A nanobody against an archaeal DUF424 protein

The starting design is a 113-residue nanobody (VHH), modelled against a helical face and neighbouring loops of a DUF424 domain-containing protein from an uncultured archaeon. All structures and binding effects described here are computed, not measured.

Target sequence: MNKSISRIRCRLHQQGPERVLAAADEDALGKKHAGGGRVLDLAKFAAFYGEETVDEEELEARFAECSSANLVGERAVGVALKMGLAAESQVVRIGEVPHLQLYRPAP

Starting design: DVQLQASGGGSVQAGGSLRLSCVASQNISNIPYIGWYRQVPGSQRERVALILGDLKKYAGSVEGRFTISRDNAKNSIYLQMNNLKPEDSAVYYCRAYLGRFYWGQGTQVTVSS

Folding the sequences together gives this model.
Amino acid sequence: MNKSISRIRCRLHQQGPERVLAAADEDALGKKHAGGGRVLDLAKFAAFYGEETVDEEELEARFAECSSANLVGERAVGVALKMGLAAESQVVRIGEVPHLQLYRPAP
Amino acid sequence: DVQLQASGGGSVQAGGSLRLSCVASQNISNIPYIGWYRQVPGSQRERVALILGDLKKYAGSVEGRFTISRDNAKNSIYLQMNNLKPEDSAVYYCRAYLGRFYWGQGTQVTVSS
């Protein structure tokens, strides 16, 4: 297989009635991203995105389980854009990495 | 866990229509992710239609010809297939996500030219 299915780290957090889906491209983790006066420290905060990997279809399905989502990376953010859950104008780039926060992604 | 049973397959001439049904063992109002997939022998299963909450998505090859819908009162998901082509011949499966993916048994659709 010369190109694997996109690898995305994914973790669902339960905070009372709120369910926050954290998903990030593996290649964005373990790094500090900075640009435009913003910092996203994924070396320090990698645990927020968990250890479990999912493919794109599974990430799509996980949107149904959360009340909000925090997405980082071209692959993870791309899933949300392809599904029509957000517009490109909602994506914030921090250094080279796109970041997207969604609220109620599957009504 | 979720048990799924697809039905409604059959043989039809090109240009015809079929409606597939998928009945779930749990209340489908609690299952926000349900899709229809198809497989020809020797190929991987491909998704042809999806419901995610209120969102519906279709494969490009079936856009405008297939319609996915749900009927919560009948606990059923449907795939209305219009203007069928020989390329649509496959075993059709429904698939749901509730904490994990579940596959239904397939139903054969055969479209003759």

Numbering runs sequentially along each chain, not by an antibody scheme. The binder's Arg47 forms salt bridges with target Glu57 and Glu60, and that same Glu57 also pairs with binder Arg95 and hydrogen-bonds to binder Tyr37. In CDR1, Pro32 rests on target Ala64, and Tyr33 on target Glu60 and Ala61. In CDR2, Leu50, Leu52, Leu55 and Lys57 gather around target Met83. In CDR3, Tyr97 and Phe101 lie along the target's glutamate-rich helix.

Each step makes substitutions in the working design, the best binder so far, and is judged against it.

1. Is binding preserved in the Leu50→Tyr, Lys57→Leu variant? No, it is predicted to fall sharply, and no reliable pose emerges. Both original CDR2 residues lie against target Met83, and Lys57 also hydrogen-bonds to the backbone of target Lys82. A leucine side chain cannot make that bond, and tyrosine may crowd the site, but either change could be responsible.

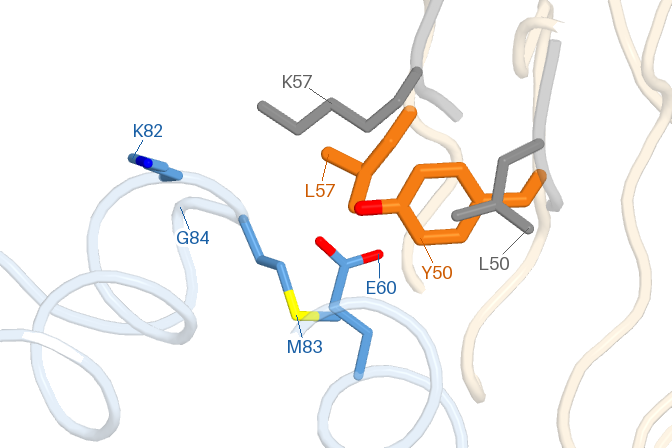
Leu50→Tyr and Lys57→Leu near target Lys82 and Met83, with old side chains in gray, new ones in orange and target residues in blue. Only one of the repeated predictions is pictured each time, with dashes for its possible hydrogen bonds; the description keeps to bonds found in a majority of the models.

2. Suppose Pro32→Asn and Asp54→Asn were present. Would the nanobody become a poorer binder? No, a better one is predicted. Asn32 in CDR1 only grazes target Ala64, where proline sat snugly, and position 54 in CDR2 loses its faint touch on target Pro107. These contacts do not explain the gain, though shedding a negative charge may suit an acidic target surface. Both substitutions enter the working design.

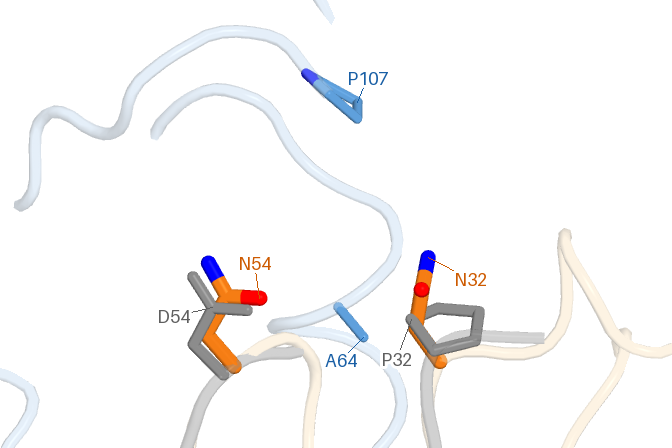
Pro32→Asn and Asp54→Asn with target Ala64 and Pro107.

3. Is the Tyr33→Ile, Tyr97→Glu variant a gain, a loss or neutral for binding? A large predicted loss, with no dependable placement on the target. Tyr33 covers target Glu60 and Ala61, while Tyr97 hydrogen-bonds to target Glu58 and Arg62 and lies over Ala61 and Glu65. Two broad rings disappear together, and the new carboxylate would probably face the target's glutamates.

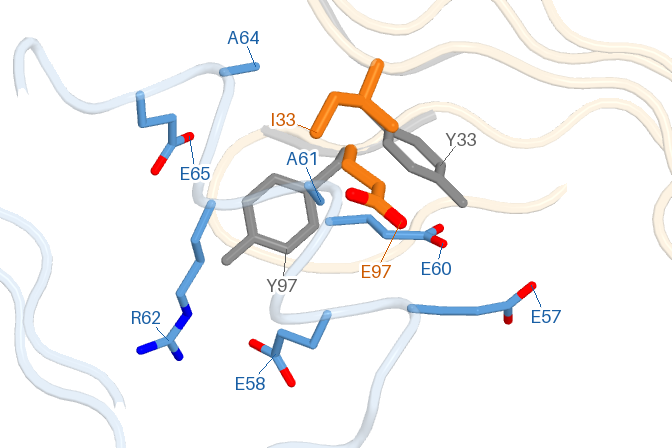
Tyr33→Ile and Tyr97→Glu, laid onto the earlier design's pose, along the target from Glu57 to Glu65.

4. Does binding survive Tyr33→Lys alone? No, the model predicts a steep drop and cannot place the binder with confidence. Lysine might seem a natural partner for target Glu60, but tyrosine lies against both that residue and Ala61. A flexible, charged chain apparently cannot replace the ring's flat packing surface.

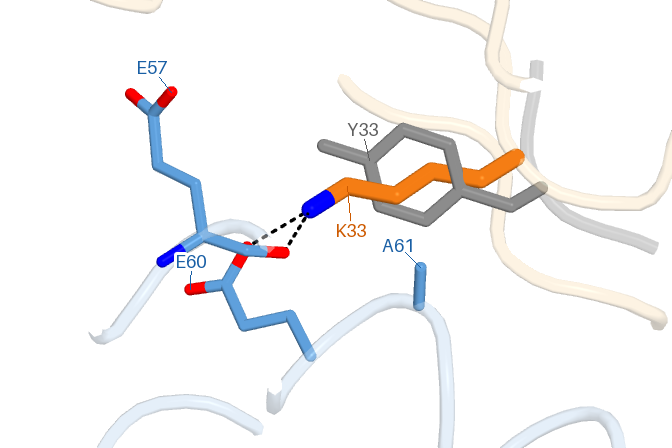
Tyr33→Lys beside target Glu57, Glu60 and Ala61.

5. With Leu52→Thr and Leu55→Asp, would this be a poorer binder? Yes, it is predicted to be poorer. Thr52 only brushes target Ala64 and Met83, which leucine covered, and Asp55 gives up its predecessor's contact with that methionine. Binder Tyr33 gains a hydrogen bond to target Glu60, but this seems not to offset the thinner hydrophobic cover from CDR2.

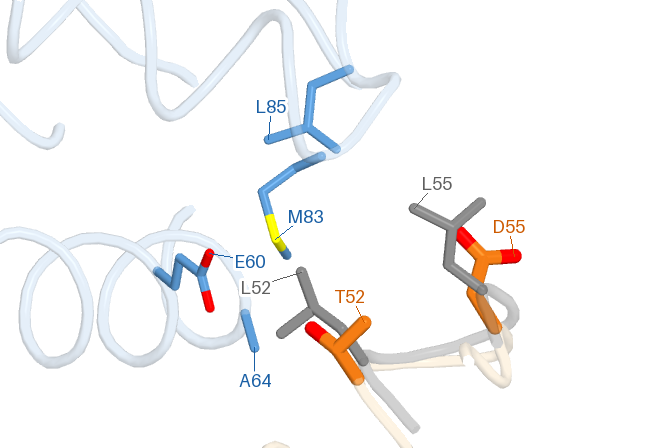
Leu52→Thr and Leu55→Asp near target Ala64, Met83 and Leu85.

6. Should Asn32→Ser with Tyr97→Gln count as a gain, a loss or neutral? A heavy computed loss, leaving the pose uncertain. Asn32 hardly meets target Ala64, so suspicion falls on position 97, although the pair does not prove it. Glutamine can form hydrogen bonds but has no ring to spread over the target's helix.

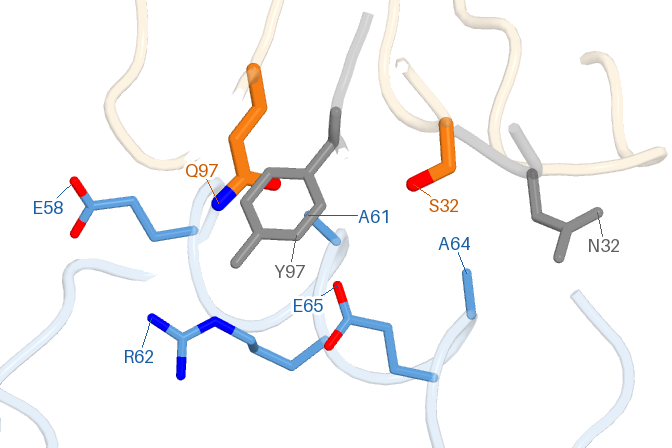
Asn32→Ser and Tyr97→Gln with target Glu58, Ala61, Arg62, Ala64 and Glu65.

7. Is binding maintained with Tyr97→Asp? No, it is predicted to be greatly reduced, and no convincing complex forms. This step isolates position 97. Aspartate is probably too short to reproduce tyrosine's packing and its hydrogen bonds to target Glu58 and Arg62, and it brings negative charge toward target Glu58 and Glu65.

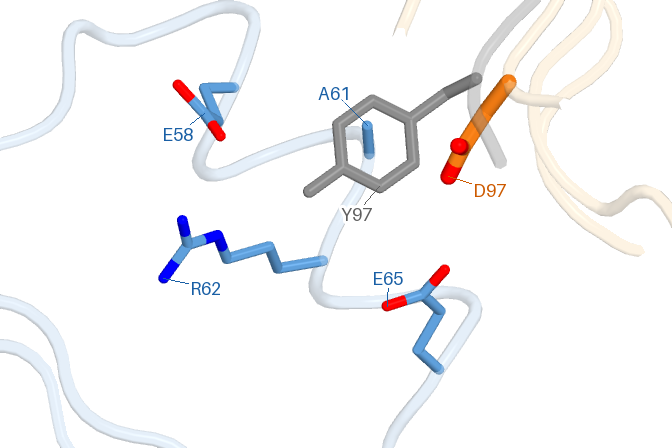
Tyr97→Asp, laid onto the earlier design's pose, with target Glu58, Ala61, Arg62 and Glu65.

8. Suppose the binder carried Asn32→Val and Arg95→Asn. Would it bind less well? Yes, far less well by prediction, with its position unresolved. Arg95 in CDR3 forms a salt bridge with target Glu57 that short, neutral asparagine cannot provide. That is a likelier cause than disturbing Asn32's slight touch on target Ala64, but neither substitution is tested alone.

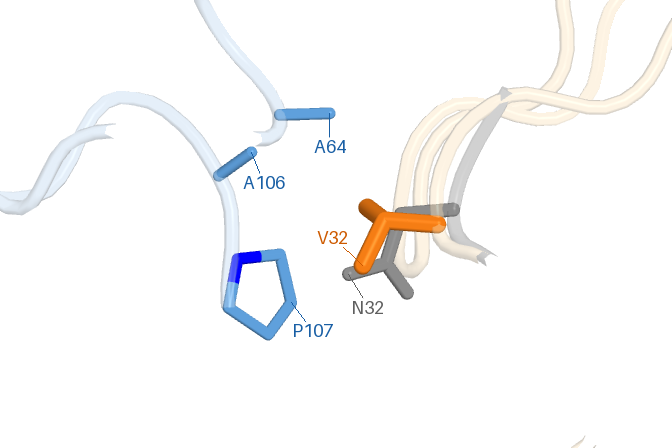
Asn32→Val near target Ala64, Ala106 and Pro107.

9. Gain, loss or neutral: where does Tyr33→Phe with Tyr97→Lys fall? It is a large predicted loss. Phe33 keeps target Ala61 but shifts from Glu60 to Glu57. Lys97 forms a salt bridge with target Glu58, yet loses tyrosine's contact with Glu65 and sits close to the like-charged Arg62. Binder Phe101 also slips off target Ala61, while binder Asn32 settles against target Ala64. The new ion pair appears to be poor compensation for what is disrupted.

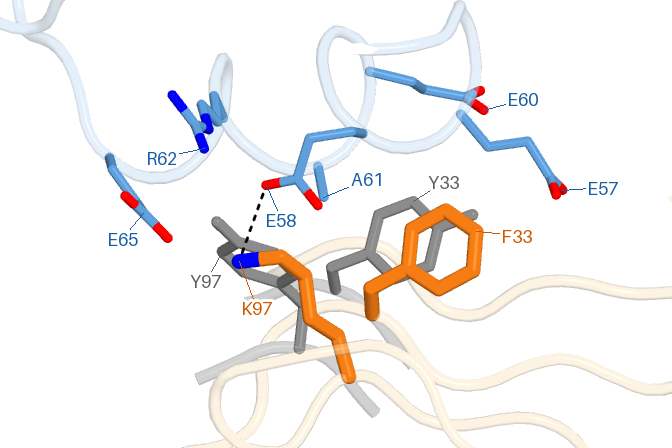
Tyr33→Phe and Tyr97→Lys with target Glu57, Glu58, Glu60, Ala61, Arg62 and Glu65.

10. Is binding retained in the Asn30→Gly, Leu98→Asp variant? Yes, it is predicted to be essentially unchanged. Position 30 in CDR1 makes no lasting contact either way, and position 98 in CDR3 loses only a glancing one with target Glu65. Binder Tyr97 also leaves that glutamate, while binder Asn32 moves onto target Ala64. The substituted positions seem peripheral, and neither change is kept.

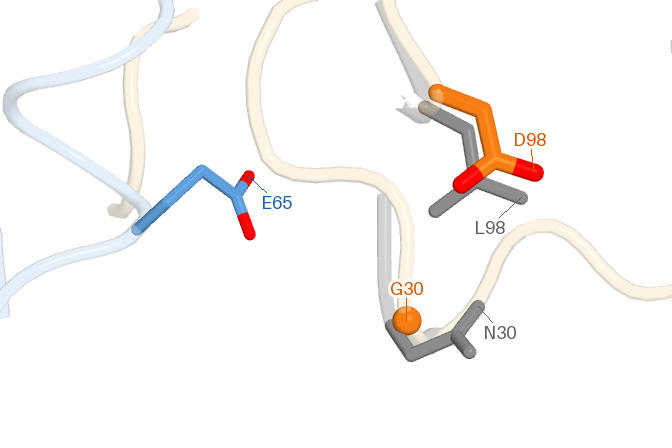
Asn30→Gly and Leu98→Asp with target Glu65.

11. If Lys57→His were present, would the binder be poorer? No, it is expected to be about as good as before. Like lysine, histidine rests on target Met83, and it adds a hydrogen bond to that residue's backbone. Binder Tyr33 also bonds to target Glu60. These additions bring no clear advantage, so the working design keeps Lys57.

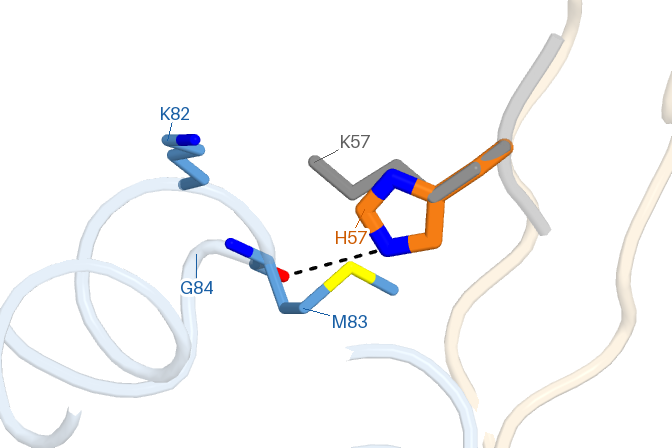
Lys57→His beside target Lys82, Met83 and Gly84.

12. Does Leu98→Arg amount to a gain, a loss or neither? A predicted gain. Arginine, like leucine, only skims target Glu65, so direct contact explains little. Binder Tyr33 gains its hydrogen bond to target Glu60, but that also occurs in steps 5 and 11 without improvement. Positive charge near the acidic helix may help, though the tolerance of Asp98 in step 10 argues against a strong charge requirement. Arg98 joins the working design.

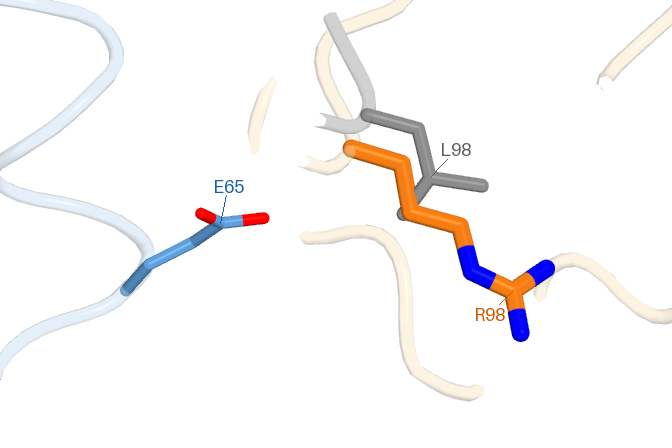
Leu98→Arg beside target Glu65.

13. Is binding preserved with Asn32→Ile and Leu52→Ile? No, it is predicted to be much weaker. Leu52 by now reaches target Ala64, Met83, Leu85 and Ala106, whereas Ile52 meets only Met83 and Glu60. Ile32 does pack on target Ala64, and binder Lys57 trades target Met83 for a salt bridge with Glu60, but both binder tyrosines, 33 and 97, lose hydrogen bonds. Isoleucine's branching close to the backbone may fit poorly at 52, though position 32 could share the blame.

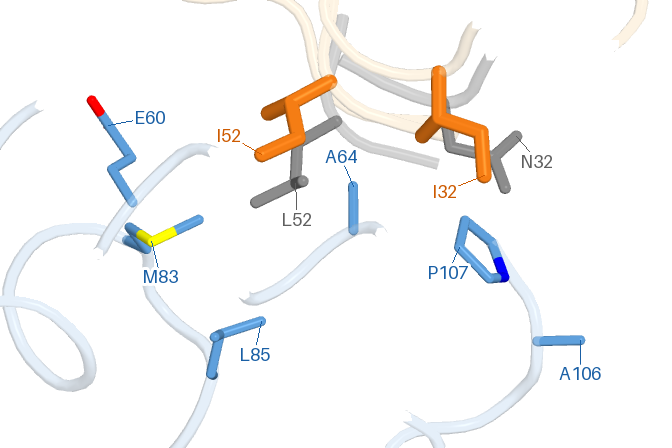
Asn32→Ile and Leu52→Ile with target Glu60, Ala64, Met83, Leu85 and Ala106.

14. Suppose Leu50→Ile and Phe101→Leu were made. Would binding suffer? Yes, severely in the model, which finds no trustworthy pose. Leu50 now has only marginal contact with target Met83, while Phe101 lies across target Glu57, Glu58 and Ala61. Losing that ring is a plausible cause, although isoleucine at 50 could also disturb the nanobody's own packing.

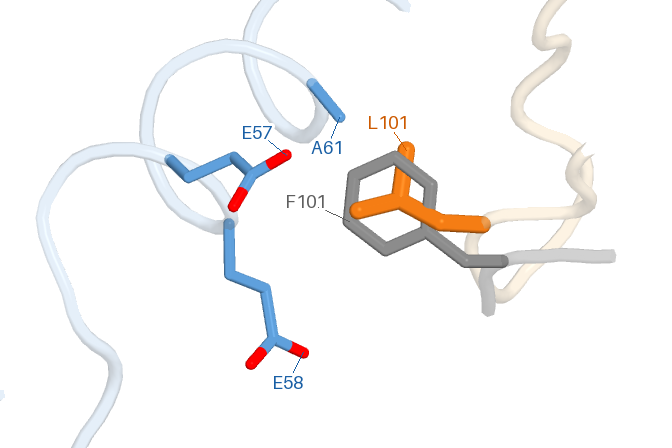
Phe101→Leu against target Glu57, Glu58 and Ala61.

15. Is Leu52→Gly with Arg98→Tyr a gain, a loss or neutral? A large computed loss, with no well-defined complex. Glycine removes the whole side chain that spans target Ala64, Met83, Leu85 and Ala106, probably leaving that hydrophobic patch uncovered. Tyr98 also removes the arginine that helped in step 12, so both may contribute.

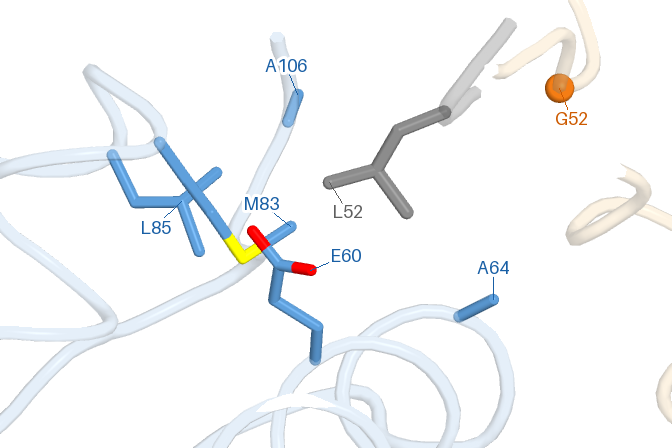
Leu52→Gly with target Ala64, Met83, Leu85 and Ala106.

16. Does binding hold up with Leu52→Val and Gly99→Tyr? No, it is predicted to decline. The shorter Val52 keeps only target Met83, and Tyr99 in CDR3 loses the backbone hydrogen bond that glycine made to target Glu65. Binder Asn32 now bonds to that glutamate, but binder Tyr33, Lys57 and Tyr97 each give up contact. Shorter reach at 52 and a disturbed CDR3 are both plausible causes.

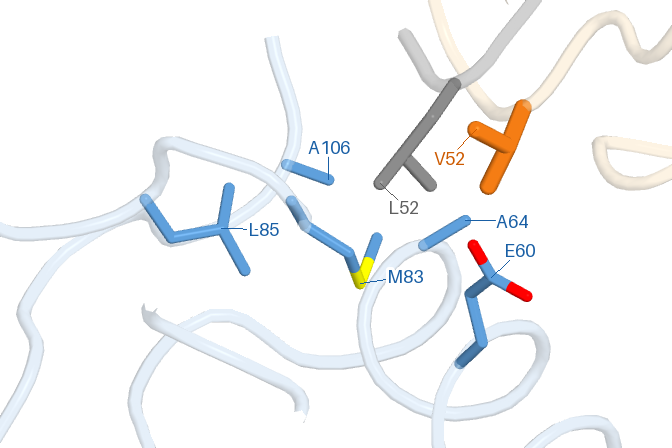
Leu52→Val with target Ala64, Met83, Leu85 and Ala106.

17. Would Leu55→Lys and Tyr97→Asp make a poorer binder? Yes, a far poorer one is predicted, with no credible docking position. Leu55 only edges against target Met83 and Leu85, while Tyr97 covers target Glu58, Ala61, Arg62 and Glu65. Asp97 alone causes a similar collapse in step 7, so little can be learned about Lys55.

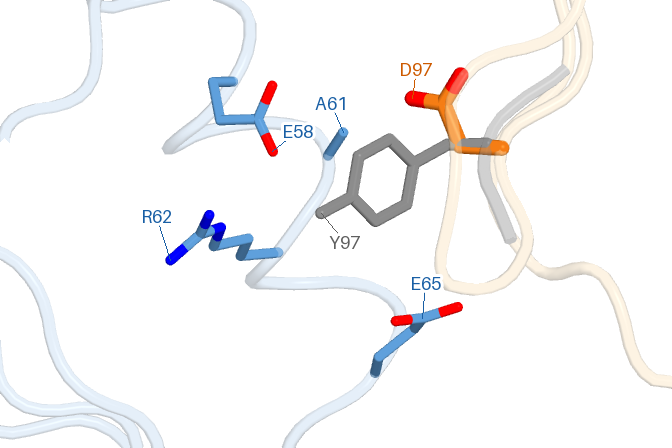
Tyr97→Asp, laid onto the earlier design's pose, near target Glu58, Ala61, Arg62 and Glu65.

18. Should Leu52→Phe with Asn54→Arg be called a gain, a loss or neutral? A predicted gain. Phe52 keeps leucine's contacts with target Ala64, Met83, Leu85 and Ala106 and extends to Phe63 and Pro105. Binder Tyr33 also reaches target Ala64. Arg54, like asparagine, just brushes target Pro107. Fuller coverage of the hydrophobic patch is the likeliest explanation, though arginine's charge may contribute. Both substitutions are kept.

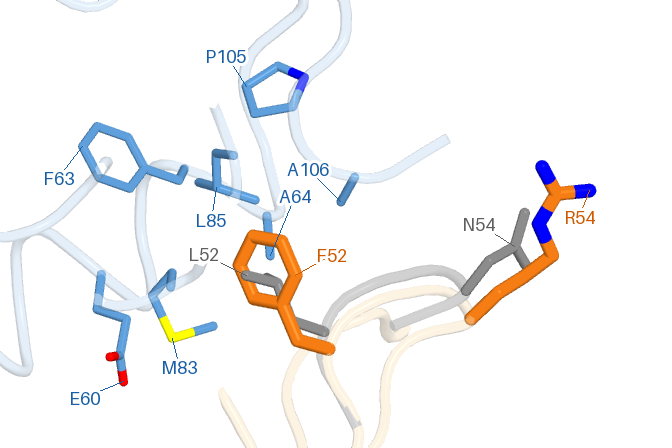
Leu52→Phe and Asn54→Arg with target Phe63, Ala64, Met83, Leu85, Pro105 and Ala106.

The design from step 18 is the best overall. It differs from the start by Pro32→Asn, Leu52→Phe, Asp54→Arg and Leu98→Arg, and is predicted to bind far better, with a confidently modelled interface.

Final design: DVQLQASGGGSVQAGGSLRLSCVASQNISNINYIGWYRQVPGSQRERVALIFGRLKKYAGSVEGRFTISRDNAKNSIYLQMNNLKPEDSAVYYCRAYRGRFYWGQGTQVTVSS

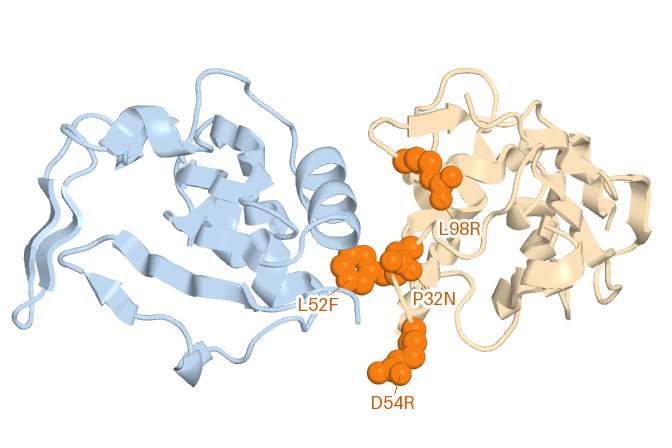
The whole final complex, with the target pale blue, the binder pale orange and the side chains that differ from the start as orange spheres.

For the target's acidic helix, the predictions favor a binder that combines aromatic packing with well-placed positive charge. Binder Tyr33 and Tyr97 supply both flat surfaces and hydrogen bonds, and every variant replacing either fares far worse. Binder Phe101 adds another ring, and Gly99 offers its backbone to target Glu65. Binder Arg47, Arg95 and Tyr37 converge on target Glu57, although none is tested individually.

For the hydrophobic patch around target Met83, the predictions favor a large, far-reaching side chain at binder position 52, with phenylalanine in the best design. Lysine or histidine at binder position 57 can both pack on that methionine and bond to its backbone. At the rim, arginine is favored at binder position 98 and is compatible with 54.

The predictions argue against exchanging the binder's tyrosines for charged residues, even apparently complementary ones, and against small or β-branched residues at 52, though those appear only in paired substitutions.